Changing an Antibody Fv Against Gem-Associated Protein 7

The target was Gem-associated protein 7 from an arthropod, possibly a single domain of it: METEAPKEDNSEAIQKLRTEMRERFLRIMTALVGQKCEFTMLEKTVVRAELKGCDRDVQNFCVSNLQTALGVLPQAILRAEDIISVQLLDFPADK

The starting binder was an antibody Fv: VH: QVQLQQSGPELVKPGASVKISCKASGYTITSSGISWVKQRPGEGPEWIGRIFPGFGIISSTGKFKDKATLTADKSSNTAYIHLSSLTSEDSAVYFCARVDNEDSLDYWGQGTTLTVSS VL: DIQMTQSPASLSASVGEAVTITCRLSENDIKETAWYQQKQGKSPQLLVYRASNLAEGVPSRFSGSGSGTQFSLKINSLQPEDFGTYYCQHDDILFSTFGGGTKLEIK

Residues are numbered sequentially along each chain, not by an antibody convention. All structures and effects on binding described here were computed, not measured in a laboratory.

The site combined a target helix bearing R24, F25, R27, I28, A31 and L32 with a strand running through V86 and L88 into a loop. Heavy-chain CDR-H2 lay against the helix and paired with the strand, CDR-H3 met the two arginines, and light-chain CDR-L3 reached from helix to loop. The starting design served as the first lead.

Round 1. Heavy-chain G33S and F52P changed a glycine with no steady target contact and a ring that rested on target R24 and I28. The variant, set against the current lead, was predicted to be a far weaker binder. No reliable bound arrangement emerged. Proline may have distorted CDR-H2 while removing the ring, although the serine could also have contributed.

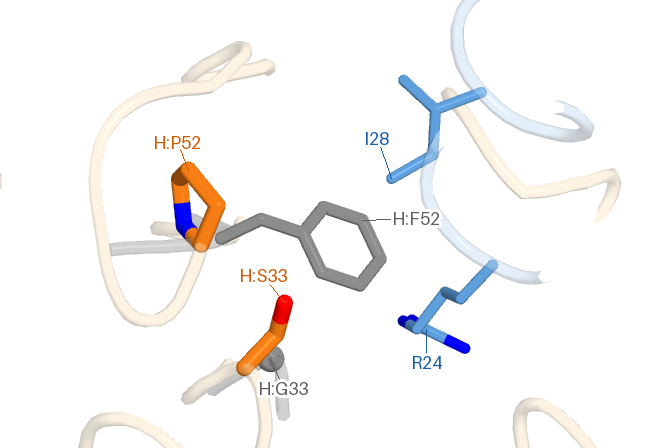
Heavy-chain F52P and G33S are shown near target R24 and I28, with old side chains gray, new ones orange and target residues blue. Dashes in these pictures mark polar contacts in a single prediction; the description keeps to bonds found in a majority of the models.

Round 2. Heavy-chain I58M and D100E were combined with light-chain L94F. I58 had formed backbone hydrogen bonds with target V86 and L88, D100 had bonded to target R24, and L94 had touched target A31, L32 and L88. This binder was expected to bind about as strongly as the current lead, which was retained. M58 kept the strand pairing, which uses main-chain atoms. F94 added target I28 while E100 lost steady contact, so gains and losses may have cancelled.

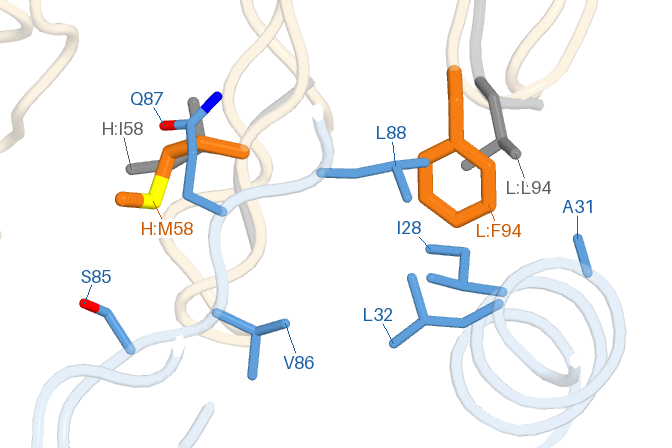
Heavy-chain I58M and light-chain L94F are shown with target I28, A31, L32 and S85 to L88.

Round 3. Heavy-chain F55H and G56A altered a ring lying on target F25 and I28 and a glycine paired with the backbone of target V86. Against the current lead, predicted binding was equivalent, and neither change was kept. H55 held F25 but lost I28, while A56 preserved the pairing and touched target S85. Histidine's flat ring apparently served as a passable substitute.

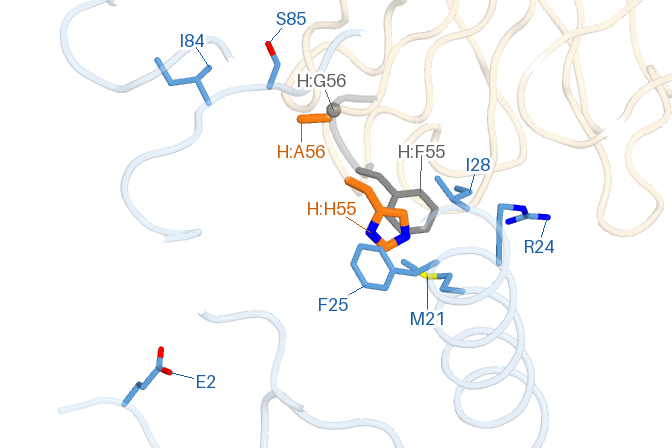
Heavy-chain F55H and G56A are shown near target F25, I28 and S85.

Round 4. Heavy-chain I57Y and I58M accompanied light-chain I93L. I57 had contacted target I28 and L32, I58 the strand, and I93 target R27 and I28. The variant was modelled as an equivalent binder, leaving the current lead in place. Y57 additionally reached target L88, M58 preserved the pairing, and L93 exchanged target I28 for A31. There was evidently room for a ring at heavy-chain 57.

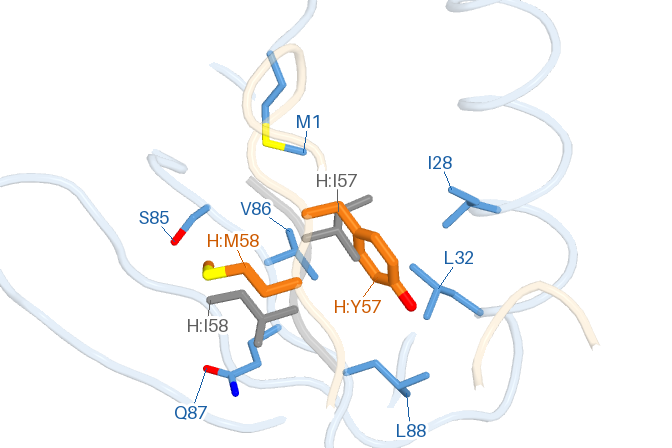
Heavy-chain I57Y and I58M are shown with target I28, L32 and S85 to L88.

Round 5. Heavy-chain F55L removed the ring from target F25 and I28, and light-chain L94M replaced the leucine against target A31, L32 and L88. This binder was predicted to bind more weakly than the current lead. M94 retained all those partners, whereas L55 traded target I28 for M21. Leucine may have fitted the helix less well than a flat ring, but its effect was not isolated.

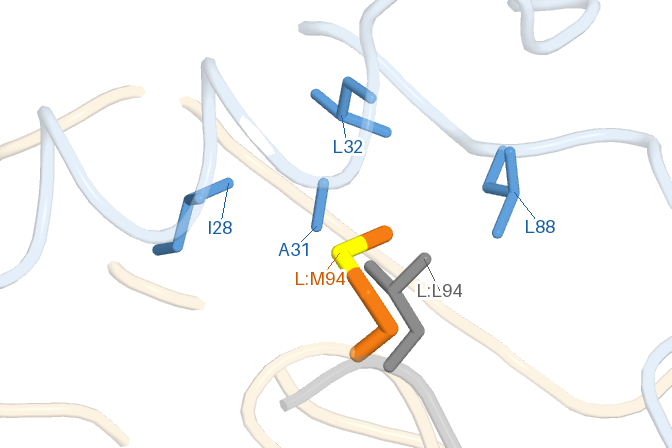
Light-chain L94M is shown with target I28, A31, L32 and L88.

Round 6. Heavy-chain I57W enlarged the residue on target I28 and L32. It came with light-chain K31E, at a lysine close to the like charge of target R27, and light-chain S96D, at a position without steady contact. Relative to the current lead, computed binding was weaker. W57 gained target V86, but light-chain L94 lost target L88, perhaps through crowding by the indole. Neither new acid found a lasting partner.

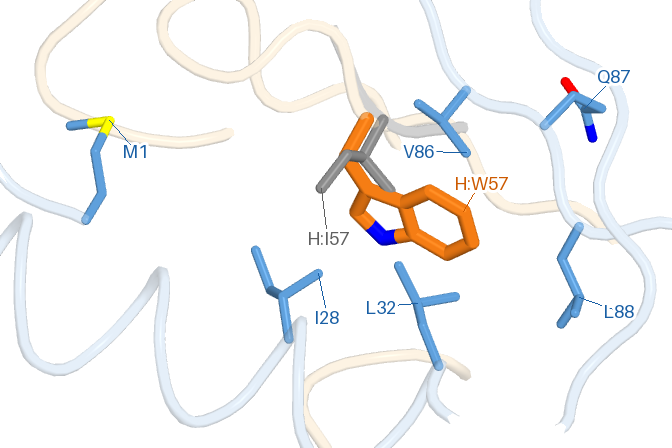
Heavy-chain I57W is shown with target I28, L32, V86 and L88.

Round 7. Heavy-chain F52L and G54M replaced the ring on target R24 and I28 and a glycine that made no steady contact. The variant was a weaker predicted binder than the current lead. L52 kept both partners and M54 only grazed target M21, so the contacts do not explain the loss. A smaller surface at 52 or reduced loop flexibility at 54 could have been responsible.

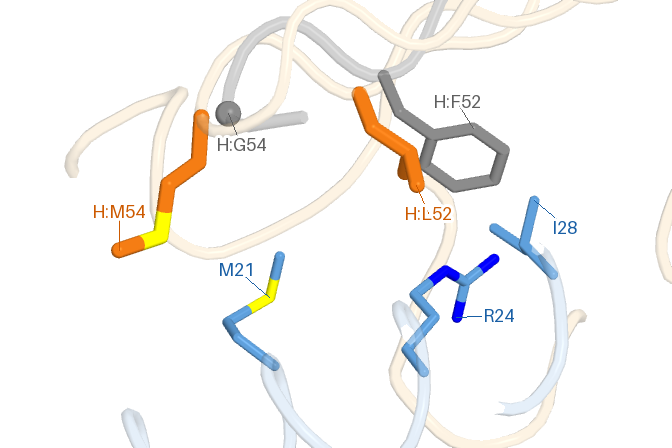
Heavy-chain F52L and G54M are shown with target M21, R24 and I28.

Round 8. Heavy-chain S59Y and D100Y put large rings in place of a serine against target L88 and an aspartate bonded to target R24. This binder was expected to bind far more weakly than the current lead. It could not be placed on the target with confidence, possibly because one or both sites lacked room for tyrosine.

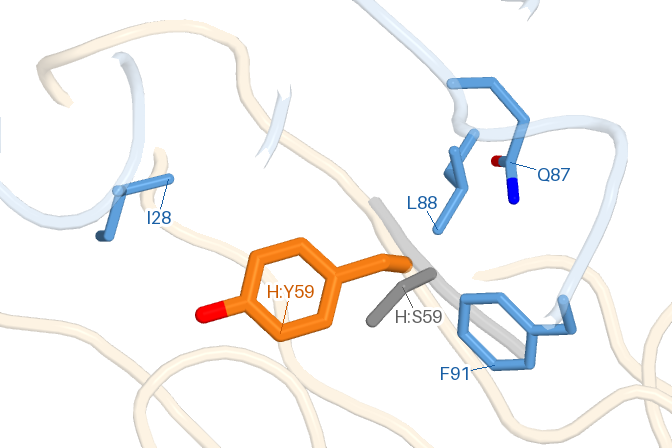
Heavy-chain S59Y is shown near target Q87, L88 and F91.

Round 9. Heavy-chain I57V and light-chain L94W changed two residues that shared target L32, with I57 also touching target I28 and L94 target A31 and L88. Compared with the current lead, modelled binding was far weaker. No dependable complex was obtained. Valine may have left a cavity, or tryptophan may have exceeded the space that accepted phenylalanine in round 2.

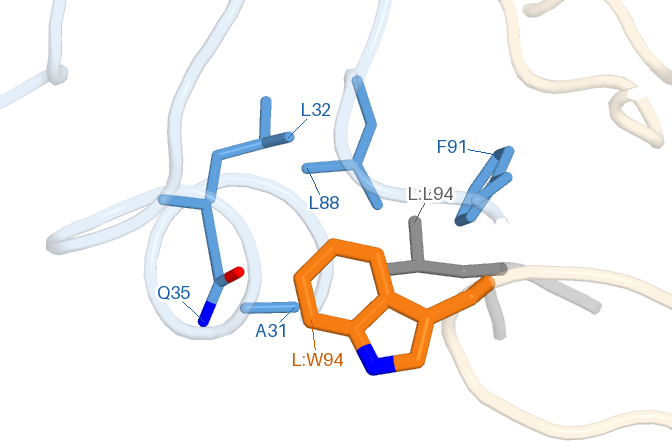
Light-chain L94W is shown near target A31, L32, Q35 and L88.

Round 10. Heavy-chain I57F and N101Y were joined by light-chain E32Y. I57 had lain on target I28 and L32, N101 had hydrogen-bonded to target R24, and E32 had lacked a steady partner. The variant was predicted to be a stronger binder and became the current lead. F57 extended to target V86, Y101 lay against target E20 and E23 and bonded to the latter, and Y32 covered target R27. Light-chain K31 also no longer sat close to that arginine. Tyrosine can both cover long charged side chains and hydrogen-bond to them, which plausibly suited this polar stretch of helix.

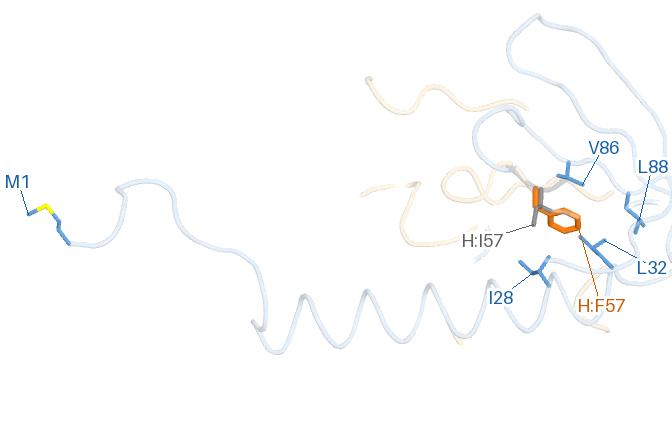
Heavy-chain I57F is shown with target I28, L32, V86 and L88.

Round 11. Heavy-chain F55L, Y101V and D103P came together. F55 now touched target M21, R24, F25 and I28, Y101 engaged target E20 and E23, and D103 formed salt bridges with target R24 and R27. This binder was computed to bind more weakly than the current lead. L55 lost M21 and I28, V101 lost E23 despite gaining a backbone bond to R27, and P103 scarcely reached R27. Any of these losses could have mattered.

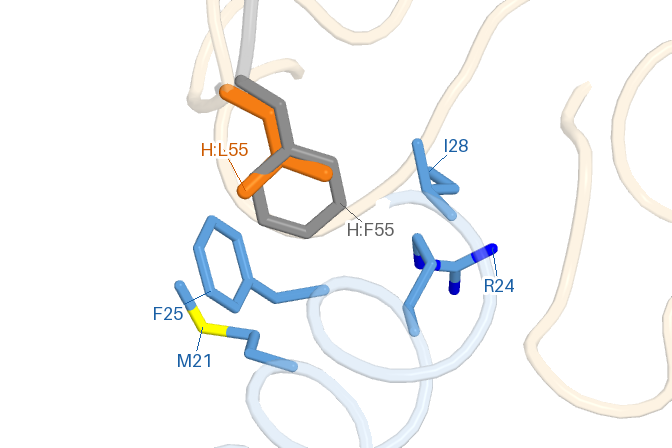
Heavy-chain F55L is shown with target M21, R24, F25 and I28.

Round 12. Heavy-chain F55M, I58N and Y101N altered the ring on the helix, the residue paired with target V86 and L88, and the tyrosine on target E20 and E23. Against the current lead, expected binding was weaker. M55 kept the same partners, but N58 lost the backbone bond to L88, and N101 gave up E23 while bonding to target E20 and R24. Poorer strand pairing and the missing rings were plausible causes.

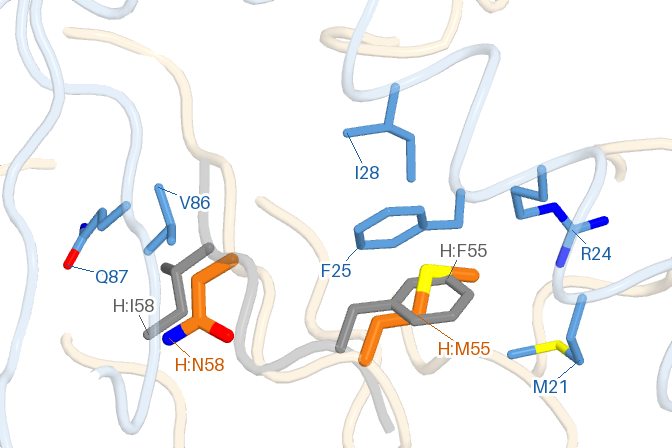
Heavy-chain F55M and I58N are shown with target M21, R24, F25, I28, V86 and Q87.

Round 13. Heavy-chain T30S and F57I were paired with light-chain Y32A. T30 had brushed target M21, F57 had contacted target I28, L32 and V86, and Y32 had covered target R27. The variant was an equivalent predicted binder, and the current lead stood. S30 still brushed M21, I57 lost V86, and A32 lost steady contact. Since two rings from round 10 could be removed, heavy-chain Y101 probably supplied much of that gain, although new contacts elsewhere, including heavy-chain S60 with target Q87, may have compensated.

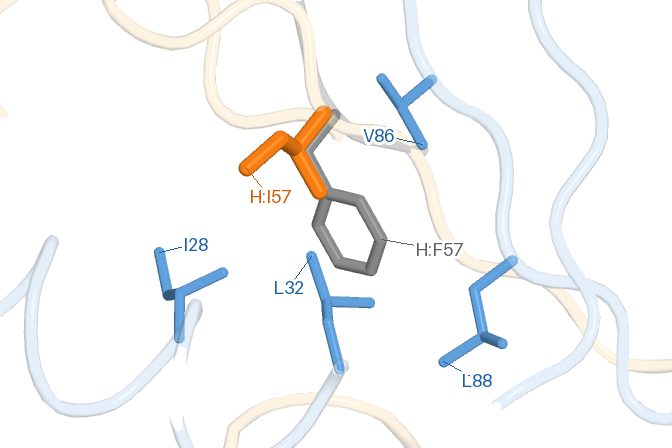
Heavy-chain F57I is shown with target I28, L32, V86 and L88.

Round 14. Heavy-chain D103F replaced the acid bridging target R24 and R27, and light-chain F95Y modified the ring on target L88, F91 and P92. This binder was modelled to bind about as strongly as the current lead and was not adopted. F103 lay against target R24 and I28, while Y95 retained only L88. Nonpolar packing apparently could stand in for the salt bridges.

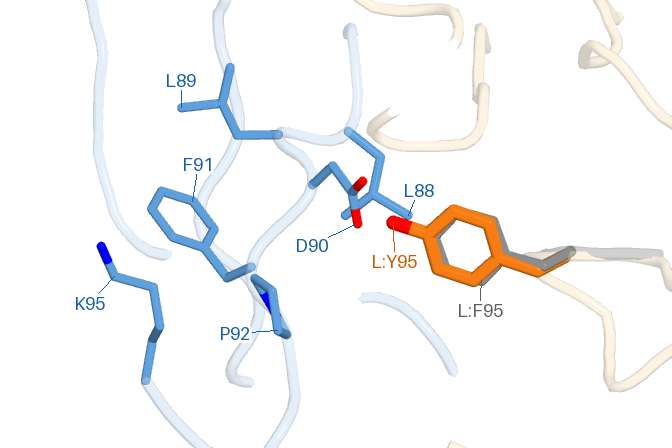
Light-chain F95Y is shown beside target L88 to P92.

Round 15. Heavy-chain F52W enlarged the ring on target R24 and I28. Light-chain L94R and F95Y changed the residues on target A31, L32 and L88 and on target L88, F91 and P92, respectively. Relative to the current lead, predicted binding was stronger, and all three changes were carried forward. W52 kept its partners. R94 gave up L32 but hydrogen-bonded to target Q35, and Y95 bonded to the backbone of target D90. Both light-chain residues offered a nonpolar body with a polar tip, which likely suited the rim of the hydrophobic patch, though no single change could be credited.

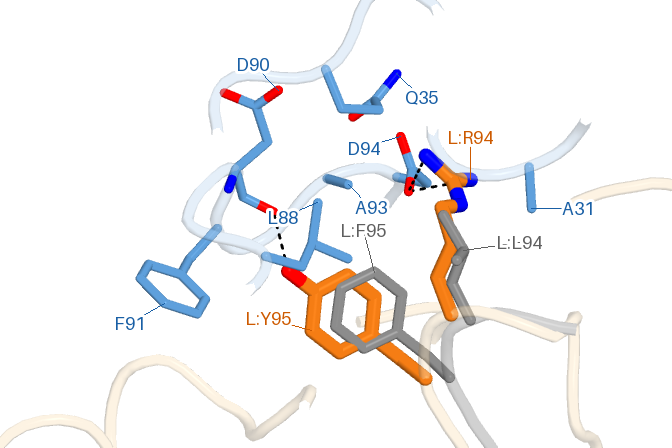
Light-chain L94R and F95Y are shown with target A31, Q35, L88, D90 and F91.

Round 16. Heavy-chain D100S and D103E changed a residue with a backbone bond to target R24 and one now salt-bridged only to target R27. The variant was computed to be a stronger binder and became the current lead. Both interactions persisted, and heavy-chain Y101 added packing and a hydrogen bond to R27. The neutral serine and longer acid may have let CDR-H3 settle more closely around the arginines.

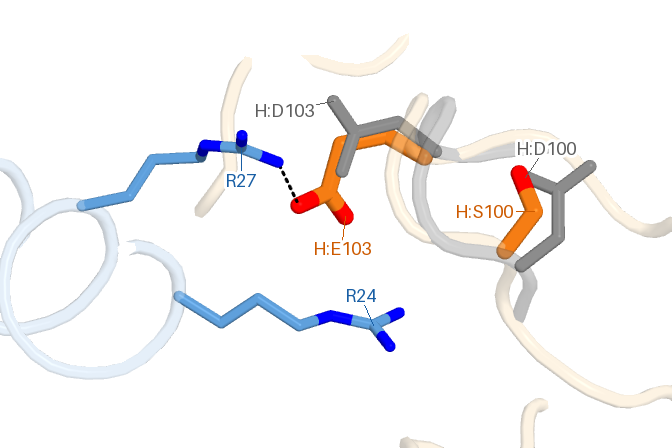
Heavy-chain D100S and D103E are shown with target R24 and R27.

Round 17. Heavy-chain F57W and V99W accompanied light-chain R94V. F57 had by now contacted target F25, I28, M29, L32 and V86, V99 had made a backbone bond to target R24, and R94 had touched target A31 and L88 and bonded to Q35. This binder was expected to bind far more weakly than the current lead. W57 shifted toward target F61 and L88, W99 had no steady partner, and V94 kept only A31. Heavy-chain W52 and F55 also lost R24, suggesting that the added bulk displaced CDR-H2 from the helix.

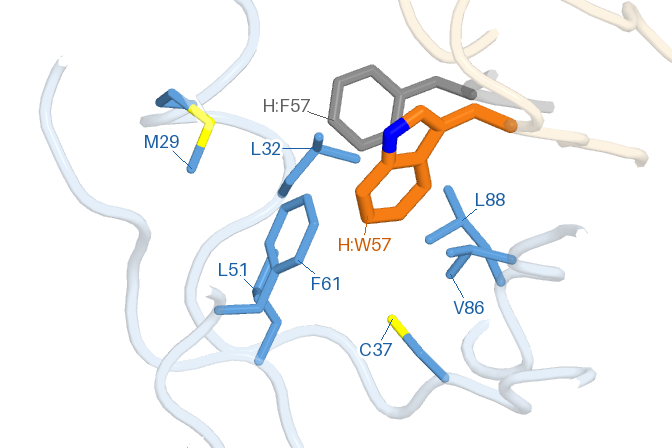
Heavy-chain F57W is shown with target M29, L32, F61, V86 and L88.

Round 18. Heavy-chain Y101A removed the ring spanning target E20, E23, R24 and R27, and light-chain R94L removed the group bonded to target Q35. Against the current lead, modelled binding was weaker. A101 kept only a backbone bond to R27, and L94 regained target L32 but lost Q35. The result again suggested a role for the tyrosine, without separating it from that of the arginine.

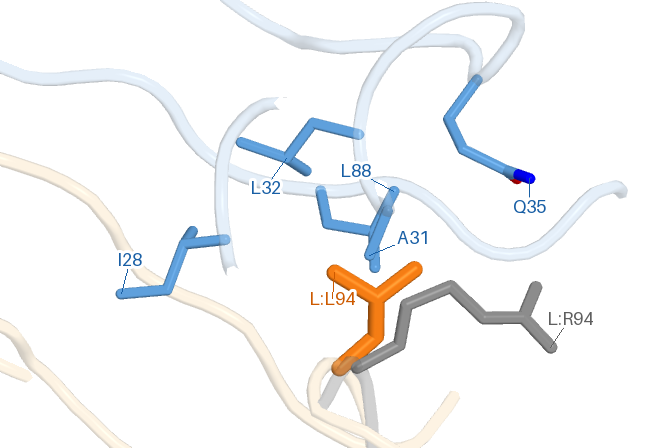
Light-chain R94L is shown with target A31, L32, Q35 and L88.

The best design overall came from round 16. It carried heavy-chain F52W, I57F, D100S, N101Y and D103E with light-chain E32Y, L94R and F95Y, and was predicted to bind far more strongly than the start, with a confidently modelled interface.

Its sequence was: VH: QVQLQQSGPELVKPGASVKISCKASGYTITSSGISWVKQRPGEGPEWIGRIWPGFGFISSTGKFKDKATLTADKSSNTAYIHLSSLTSEDSAVYFCARVSYEESLDYWGQGTTLTVSS VL: DIQMTQSPASLSASVGEAVTITCRLSENDIKYTAWYQQKQGKSPQLLVYRASNLAEGVPSRFSGSGSGTQFSLKINSLQPEDFGTYYCQHDDIRYSTFGGGTKLEIK

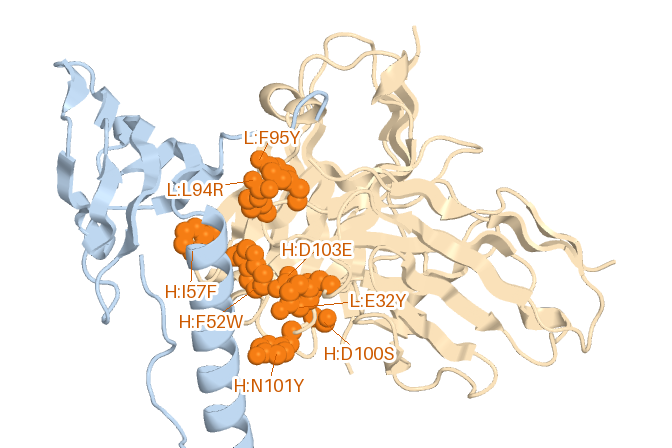
The whole final complex is shown with the target pale blue, the binder pale orange and side chains differing from the start as orange spheres.

For this target, the predictions favored aromatic rings at heavy-chain 52 and 55 over the helix around target R24, F25 and I28, with phenylalanine or isoleucine at 57 against target I28 and L32. Heavy-chain 56 and 58 supplied backbone pairing to target V86 and L88, which isoleucine or methionine at 58 preserved. On the charged part of the helix, the favored arrangement was tyrosine at heavy-chain 101, serine at 100 and glutamate at 103, although an acid there did not appear essential. At light-chain 94 and 95, the predictions favored arginine and tyrosine, which combined packing on target L88 with hydrogen bonds to target Q35 and D90.

The predictions argued against giving up the rings at heavy-chain 52, 55 or 101, and against tryptophan at heavy-chain 57 or 99 or light-chain 94, or tyrosine at heavy-chain 59 or 100. Every change was made alongside others, so these preferences remain inferences from combinations.